Interviewer: What surface of {TARGET label} does the binder cover?Designer: On UPF0235 protein GX748_01945, it covers a mixed patch. One helix ends in an arginine and a leucine, followed by a loop with a histidine and an aspartate. Beside it lie a second helix offering serine, isoleucine and phenylalanine, and loops carrying charged groups. So there is grease in the middle and charge around it. Structures and verdicts alike come from computation; nothing here has been measured, and whether any design really binds is unknown.

Interviewer: Here are the sequences. The binder is an antibody Fv, numbered sequentially along each chain, with H: for heavy and L: for light.
Target: MPWLTPTSDGCTVTVKATPRANRSEITGADPDWLRVRLQAPPVDGKANTELAALFASIFSIPKRAVELLSGDTARLKRIKLHGVPAETAAAVVARLTHDA
Starting design: VH: DVQLQESGPSLVKPSQTLSLTCSVTGDPDSAWPLSWIRKFPGNRLEYMGYVKSSGKTYYNPSLKSRISITRDTSKNQYYLDLNSVTTEDTATYYCANLMLDYWGQGTLVTVSA VL: DIVLTQSPATLSVTPGNSVSLSCRASQSVSSVLHWYQQKSHESPRLLIKAASERVSGIPSRFSGSGSGTDFTLSINSVETEDFGMYFCQQARGLYMTFGGGTKLEIK

Predicted structure:
Amino acid sequence: MPWLTPTSDGCTVTVKATPRANRSEITGADPDWLRVRLQAPPVDGKANTELAALFASIFSIPKRAVELLSGDTARLKRIKLHGVPAETAAAVVARLTHDA
Amino acid sequence: DVQLQESGPSLVKPSQTLSLTCSVTGDPDSAWPLSWIRKFPGNRLEYMGYVKSSGKTYYNPSLKSRISITRDTSKNQYYLDLNSVTTEDTATYYCANLMLDYWGQGTLVTVSA
Amino acid sequence: DIVLTQSPATLSVTPGNSVSLSCRASQSVSSVLHWYQQKSHESPRLLIKAASERVSGIPSRFSGSGSGTDFTLSINSVETEDFGMYFCQQARGLYMTFGGGTKLEIK
């Protein structure tokens, strides 16, 4: 899964964020990124703060454990999930994005 | 922090529908997806299913013909319906978040004539 | 379905002694295996996630190990508040499953 990379203390995920949506959610998984919608506009770091809150909630980790690695002003972002093993992240995303 | 609480009747007759509500307070977005789990007499736990933010559901295959999990987003409430119950559905029912680290208190439902 | 088999079903221990609880999976769950404690009249409490990651606030006498199909929860120097049920749970599959539990009771 190119969107998911193991690290020594967690994993890195690549997301493609769409701002100004009706709700914040992970809507799908493409090979190279997770599709994420955010309510916040893409100004003053609000989208990045909301992205961190969304992932912290999904994986039950503190907001500070979600670290933006790149893409501060870009739709394509890389984030680090401290304390979330890659296999755990893969399983959670599979449940969130599984459509019958 | 999120808080979860189950509510509903404690006694249901065989062949009826068991209907429970999970109310979410604190941080309602932390409960997504919402899961239902039950504990039988004798301490066996069974994962029943979950509902996603889209409203789509995934059910334990053993329950698939009888179970429905729904939500009302305006009330931050989630519902479990289990049709055609028998005495073997007597259990304590819990709601929990996706990671199963936040659980409600549980509600005992007895199925008895 | 991924079947988790816990052993022993019941473990009698004198407070102060150490114990190990076993969980075996019918197929590999990698490290996506969690441990719960449930005391009488309480909801399950997550102790260990991802086989070995102690949850914040859980005493250091609890530790987890293993990967693949064989997992162990260890309790060093059991205290009286530790008595109750212990469950393993896999989250590798789309449908999560629980082990049958180990009852930890006073000897």

Interviewer: The first mutant is H:K52R/L:A91V. What do the old residues do?

Designer: H:Lys52, in the second heavy loop, reaches the backbone of target Leu96 and His98 with its side chain and lies against Leu96. L:Ala91, in the third light loop, hydrogen-bonds through its own backbone to Arg95. Predicted affinity falls sharply, so the starting design remains the working design. The model no longer places either new residue with confidence. Both side chains are bulkier than the old ones, which may crowd a close fit, but the pair can't be separated.

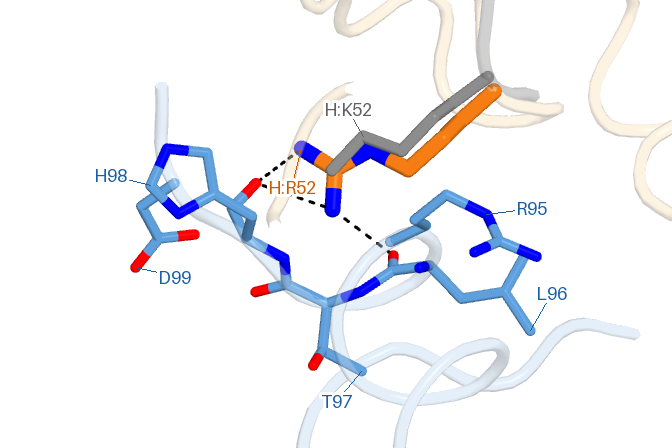
H:K52R near target Arg95, Leu96, Thr97, His98 and Asp99, with the old side chain in gray, the new one in orange and the target in blue. The close-ups each come from a single predicted structure, whose polar contacts are dashed; the text follows the consensus of the predictions, so the two can differ.

Interviewer: Next, H:K52D/H:L98Q/L:V32S. Lysine becomes an acid, and two greasy residues turn polar.

Designer: H:Lys52 has the role just described. H:Leu98, in the third heavy loop, rests on target Leu96, and L:Val32, in the first light loop, sits against Glu87 and Thr88. The mutant is far inferior by the score and is dropped. No reliable contacts can be read for the new residues. Losing lysine's positive charge and two nonpolar surfaces plausibly hurts, though the shares are unknown.

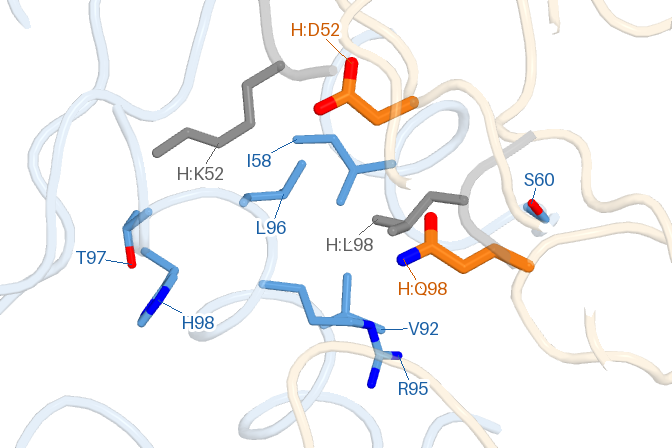
H:L98Q and H:K52D beside target Ile58, Ser60, Val92, Arg95, Leu96, Thr97 and His98.

Interviewer: Then H:L98D/L:A50L. Could an acid at H:98 pair with Arg95?

Designer: It's a fair guess, since Arg95 is close. In the working design, though, H:Leu98 contacts Leu96, while L:Ala50, in the second light loop, touches Pro85. The model calls this mutant much less likely to bind, and the working design stands. It offers no trustworthy placement, so no such pairing is seen. A charged group set against leucine is a likely problem; the larger L:Leu50 may also contribute.

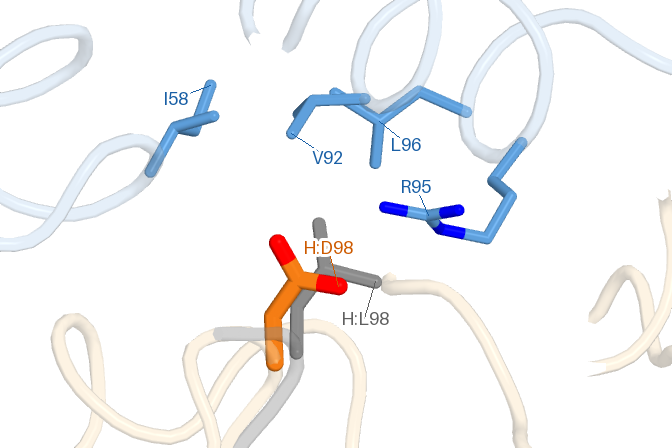
H:L98D, laid onto the earlier design's pose, near target Ile58, Val92, Arg95 and Leu96.

Interviewer: The next mutant is H:A31N/H:L98F, so H:98 gets an aromatic ring.

Designer: H:Ala31, in the first heavy loop, has no lasting contact with the target; H:Leu98 still covers Leu96. The pair is predicted to be beneficial and becomes the working design. H:Phe98 now lies against Val92, Arg95 and Leu96, while H:Asn31 only grazes Arg23. Contacts from H:Pro33 to Leu96 and L:Ala50 to Pro85 are lost. The broader nonpolar ring is the likelier source of the gain, but the mutations aren't tested apart.

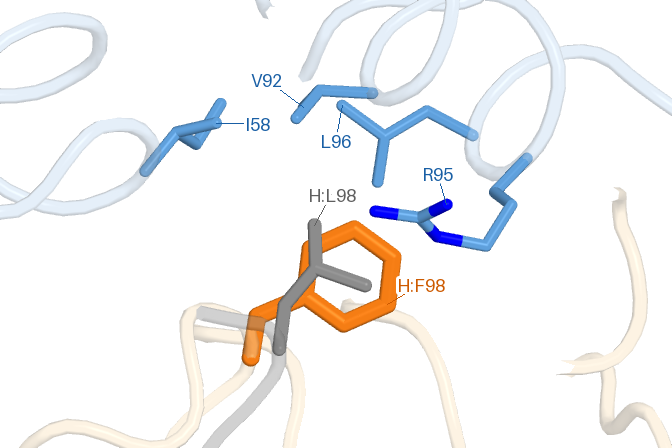
H:L98F against target Ile58, Val92, Arg95 and Leu96.

Interviewer: On that design, H:K56G/L:L94M. One mutation deletes a charged side chain; the other swaps one greasy residue for another.

Designer: H:Lys56, in the second heavy loop, is only loosely near Asp99. L:Leu94, in the third light loop, contacts Ala94, Arg95 and His98. The pair is predicted to be neutral, and the working design is kept. H:Gly56 makes no steady contact, while L:Met94 covers the same target residues as leucine did. That fits a lysine doing little here and a position that accepts either flexible nonpolar side chain.

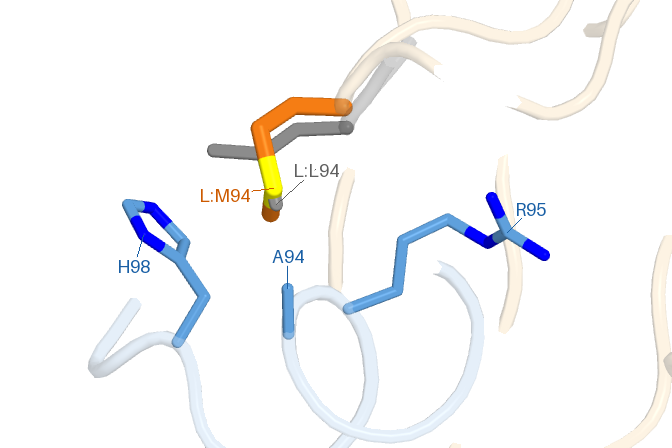
L:L94M beside target Ala94, Arg95 and His98.

Interviewer: What about H:Y50G/H:Y58V/L:S31R?

Designer: H:Tyr50 and H:Tyr58 both flank the second heavy loop: the first hydrogen-bonds through its side chain to the backbone of Arg95, the second lightly meets His98. L:Ser31 uses its backbone to bond Glu87. Predicted affinity drops heavily, and the mutant is set aside. The new residues have no dependable placement. Glycine can't replace tyrosine's ring or hydroxyl, which may matter most, but three changes at once leave that unproven.

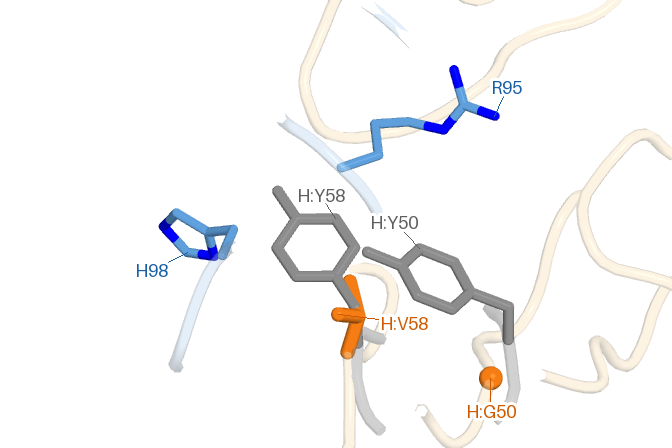
H:Y50G and H:Y58V near target Arg95 and His98.

Interviewer: Now H:K56V/L:G93P/L:L94A.

Designer: H:Lys56 is again only near Asp99. L:Gly93 bonds Arg95 through its backbone, and L:Leu94 covers Ala94, Arg95 and His98. By the score this is far inferior, so the working design stays. The interface isn't confidently modelled. Since H:K56G came through in a neutral pair, suspicion leans towards the light chain, where proline stiffens the loop and alanine removes nonpolar surface. That remains an inference.

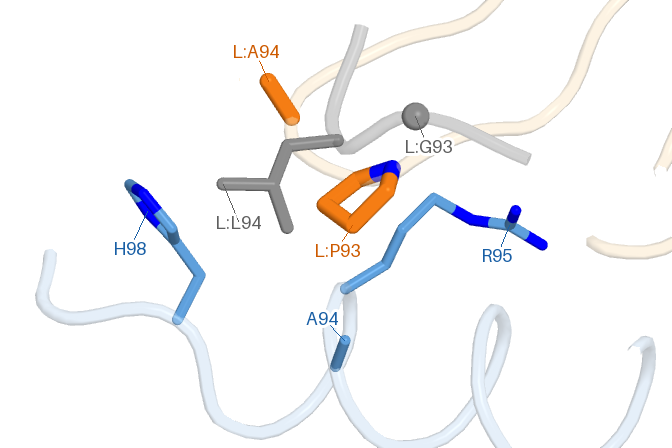
L:L94A and L:G93P near target Ala94, Arg95 and His98.

Interviewer: L:E53Q/L:M96L comes next, a lost charge and a reshaped greasy side chain.

Designer: L:Glu53, in the second light loop, skims Gly83 and Pro85. L:Met96, in the third, lies on Arg95. The mutant is more likely to bind, by the model, and is the new working design. L:Gln53 gains a side-chain hydrogen bond to the backbone of Gly83, and L:Leu96 keeps the Arg95 contact. L:Ala91 and L:Gly93 lose their backbone bonds to Arg95, yet the verdict improves. The neutral, polar glutamine may suit that loop, but the credit is shared.

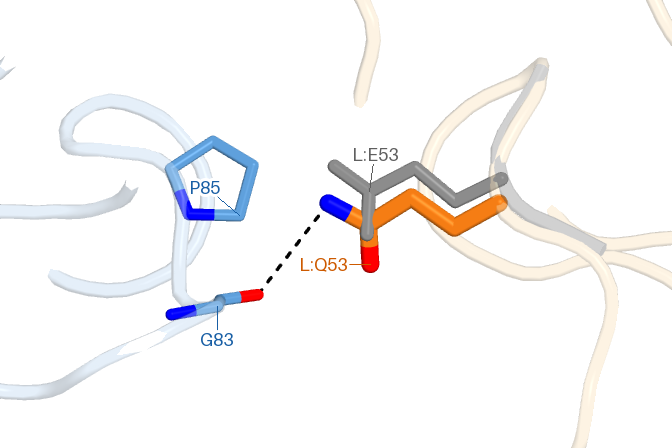
L:E53Q beside target Gly83 and Pro85.

Interviewer: H:F98E/L:V32F puts an acid back at H:98 and a ring at L:32.

Designer: H:Phe98 covers Val92, Arg95 and Leu96; L:Val32 touches Glu87. This mutant is predicted to be strongly deleterious and isn't carried forward. Neither replacement is placed with confidence. As with aspartate, a charge facing nonpolar Val92 and Leu96 is a reasonable suspect, though the bulky L:Phe32 can't be cleared.

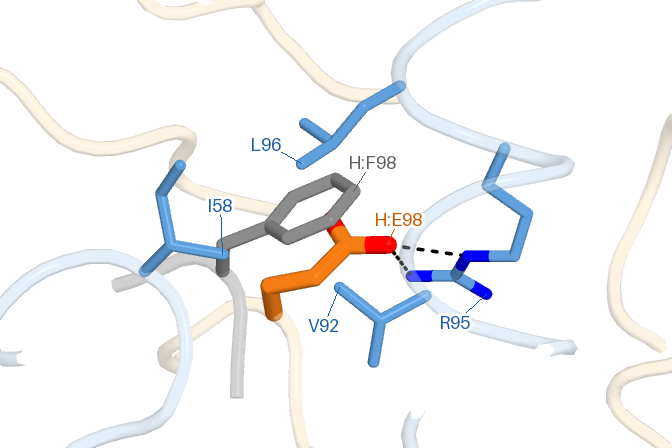
H:F98E near target Ile58, Val92, Arg95 and Leu96.

Interviewer: H:S54N/H:F98L/L:L96P restores the original leucine at H:98. Does the ring still matter?

Designer: H:Ser54 sits loosely by Arg23 and Glu25, H:Phe98 has the contacts just named, and L:Leu96 lies on Arg95. Predicted affinity falls, less drastically than with the acid, and the working design holds. H:Leu98 reaches only Leu96, L:Pro96 merely brushes Arg95, and H:Asn54 behaves like serine. H:Pro33 and H:Tyr50 pick up contacts that don't make up the difference. Less nonpolar coverage at H:98 and L:96 fits the result, without dividing the blame.

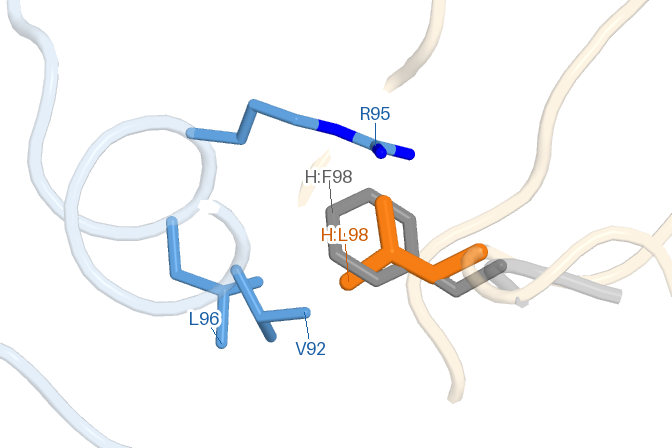
H:F98L against target Val92, Arg95 and Leu96.

Interviewer: Next is H:S53P/L:S31T/L:G93S.

Designer: H:Ser53 lightly meets Arg23, Ser24 and Glu25. L:Ser31 hydrogen-bonds Glu87, and L:Gly93 is just within reach of Arg95. The mutant is superior by the score and becomes the working design. H:Pro53 bonds Arg23 through its backbone, H:Trp32 now covers Ser57, and H:Tyr50 bonds His98. L:Thr31 actually has a weaker hold on Glu87, and L:Ser93 changes little. The gains gather on the heavy chain, perhaps because proline steadies its loop, but no single mutation is isolated.

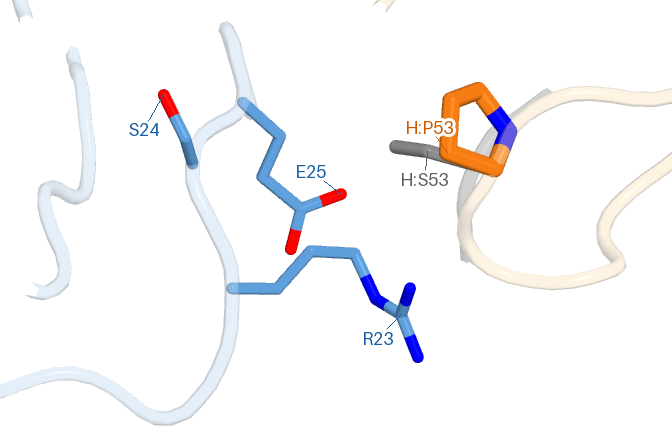
H:S53P near target Arg23, Ser24 and Glu25.

Interviewer: Try H:P33A/H:S54N.

Designer: H:Pro33, in the first heavy loop, rests on Leu96, and H:Ser54 stays loosely near Arg23 and Glu25. The pair is predicted to be deleterious, so the working design is unchanged. H:Ala33 has no steady contact, and H:Asn54 does what serine did. H:Trp32 loses Ser57 and H:Tyr50 loses its bond to His98. Alanine's smaller nonpolar surface is a plausible cause.

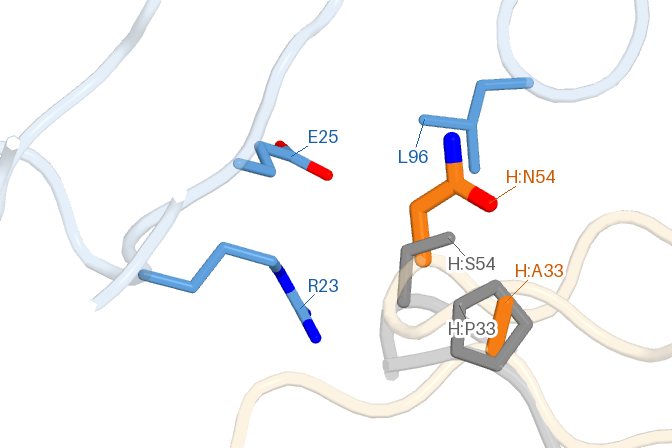
H:S54N and H:P33A near target Arg23, Glu25 and Leu96.

Interviewer: And H:W32L/H:S54N, with leucine for tryptophan?

Designer: H:Trp32 covers Ser57 and also bonds it through its backbone; H:Ser54 is as before. The mutant is less likely to bind, by the model, and is not kept. H:Leu32 touches Ser57 and Ile58 but lacks the backbone bond, and H:Tyr50 again loses His98. The smaller, non-aromatic side chain may hold this edge less well.

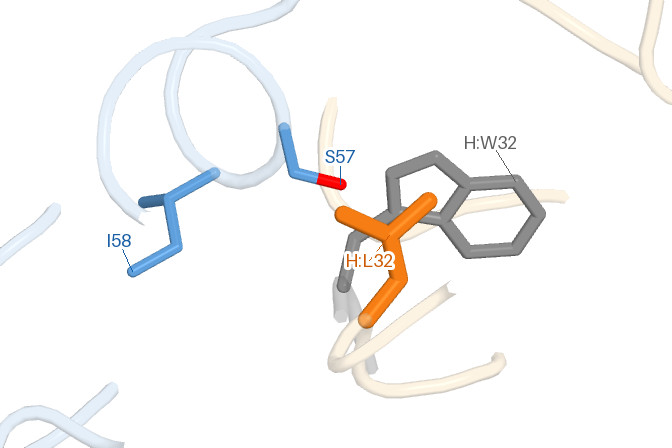
H:W32L beside target Ser57 and Ile58.

Interviewer: H:S54D/L:L96W adds an acid by the charged strand and a large ring in the light chain.

Designer: H:Ser54 is near both Arg23 and Glu25, so the acid could go either way; L:Leu96 lies on Arg95. Predicted affinity falls a long way, and the working design survives. H:Asp54 ends up close to the like charge of Glu25. L:Trp96 still covers Arg95, but H:Lys52 loses its salt bridge with Asp99 and H:Tyr50 its bond to His98. Repulsion at Glu25 is one likely cost; the tryptophan's share is unknown.

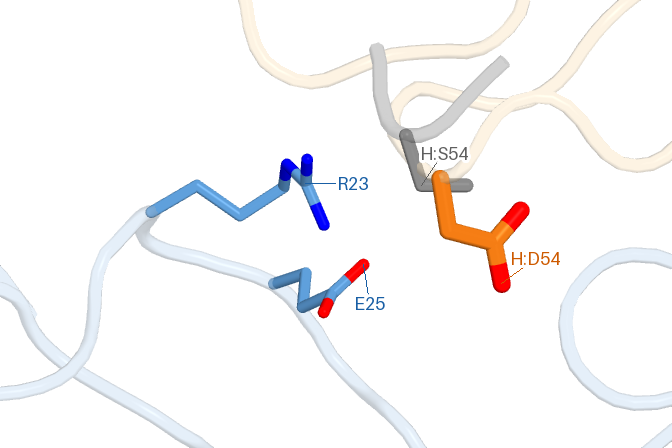
H:S54D near target Arg23 and Glu25.

Interviewer: H:S30K/H:S54N/L:S30K adds a lysine on each chain.

Designer: H:Ser30 is only near Ser57, H:Ser54 is still a loose neighbor of Arg23 and Glu25, and L:Ser30 touches Glu87. The score barely moves: the mutant is predicted to be neutral, and nothing is carried forward. H:Lys30 finds no steady partner, and L:Lys30 keeps to Glu87 without a salt bridge being seen. H:Asn54 now lies on Arg23 and bonds Glu25. Evidently, extra polar contacts at the rim need not improve the prediction.

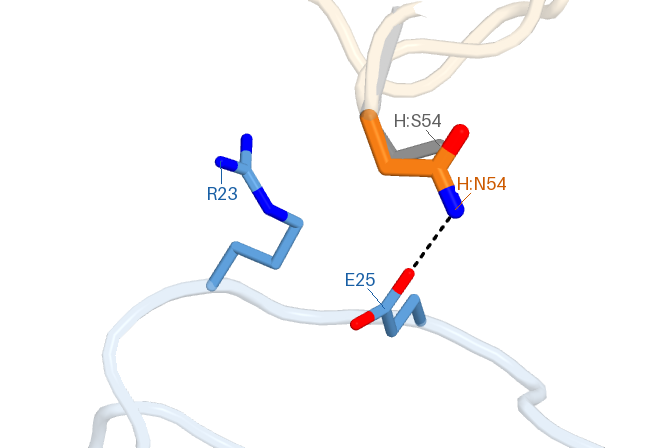
H:S54N near target Arg23 and Glu25.

Interviewer: H:Y58F/H:Y102E removes one hydroxyl and replaces another tyrosine with an acid.

Designer: H:Tyr58 lies on His98, and H:Tyr102, in the third heavy loop, is a loose neighbor of Ser60. This too is predicted to be neutral, leaving the working design in place. H:Phe58 keeps its hold on His98, while H:Glu102 has no steady contact. The ring at H:58 seems to matter more than its hydroxyl, and H:102 appears to carry little.

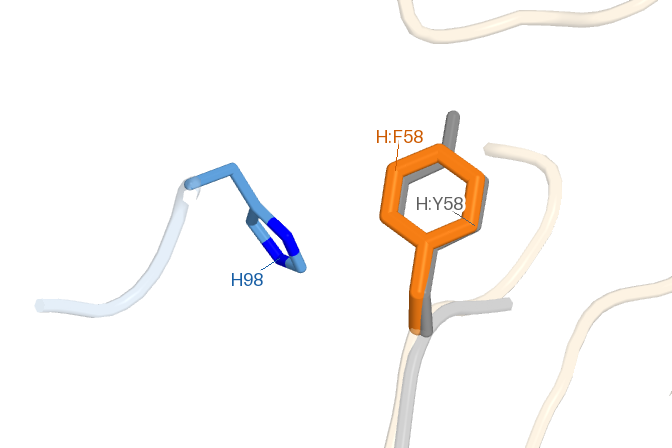
H:Y58F beside target His98.

Interviewer: Then H:W32L/H:S54N/H:G55D.

Designer: H:Trp32 has its Ser57 contacts, H:Ser54 its loose ones, and H:Gly55 none that last. The mutant is inferior by the score, and the working design remains. H:Leu32 still touches Ser57 but again without the backbone bond; H:Asp55 reaches nothing steadily. Since H:S54N also sits in a neutral mutant, losing the tryptophan is the better suspect, though not a proven one.

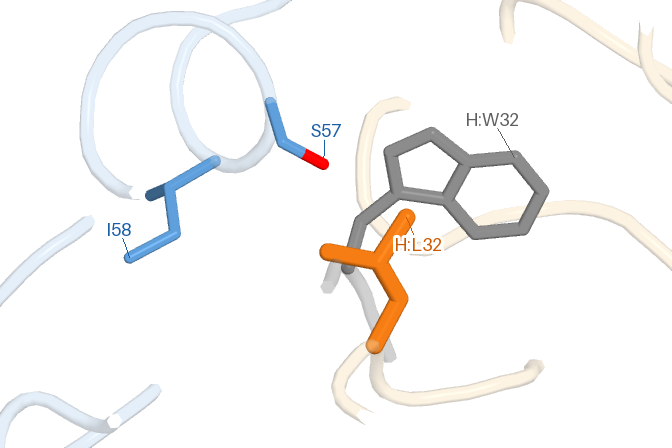
H:W32L near target Ser57 and Ile58.

Interviewer: So which design stands at the end?

Designer: The one from H:S53P/L:S31T/L:G93S, which also carries H:A31N/H:L98F and L:E53Q/L:M96L. It is predicted to be far superior to the starting design, with a confidently modelled interface.
Final design: VH: DVQLQESGPSLVKPSQTLSLTCSVTGDPDSNWPLSWIRKFPGNRLEYMGYVKPSGKTYYNPSLKSRISITRDTSKNQYYLDLNSVTTEDTATYYCANFMLDYWGQGTLVTVSA VL: DIVLTQSPATLSVTPGNSVSLSCRASQSVSTVLHWYQQKSHESPRLLIKAASQRVSGIPSRFSGSGSGTDFTLSINSVETEDFGMYFCQQARSLYLTFGGGTKLEIK

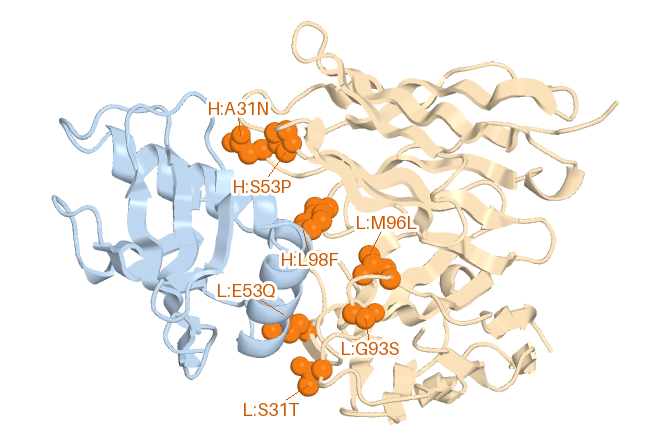
The whole final complex, with the target in pale blue, the binder in pale orange and the side chains that differ from the start as orange spheres.

Interviewer: What does this target want from a binder?

Designer: The predictions favor a broad nonpolar side chain at H:98, over Val92, Arg95 and Leu96. Phenylalanine fares best there, leucine appears in a weaker mutant, and glutamine or an acid appears only in mutants that fall badly. Around it, they favor keeping H:Pro33 on Leu96, H:Trp32 by Ser57, and H:Tyr50 where it can bond Arg95 and His98. H:58 wants a ring on His98, and phenylalanine seems to serve. H:Lys52 is best left alone: it bonds the backbone of Leu96 and pairs with Asp99, and both mutants that change it fail, though in company.

On the light chain, leucine at L:96 suits Arg95, leucine or methionine suits L:94, and a neutral polar glutamine at L:53 suits the Gly83 loop. L:Val32 is worth keeping, with the same caution about shared blame. H:Pro53 belongs to a favorable group, not a proven solo gain.

What to avoid is an acid facing the Val92 and Leu96 patch or crowding Glu25, and proline at L:93 or L:96, where it appears only in weaker mutants. Loose rim positions such as H:56 and H:102 offer less: changes there can pass almost unnoticed, so the central contacts deserve protection first.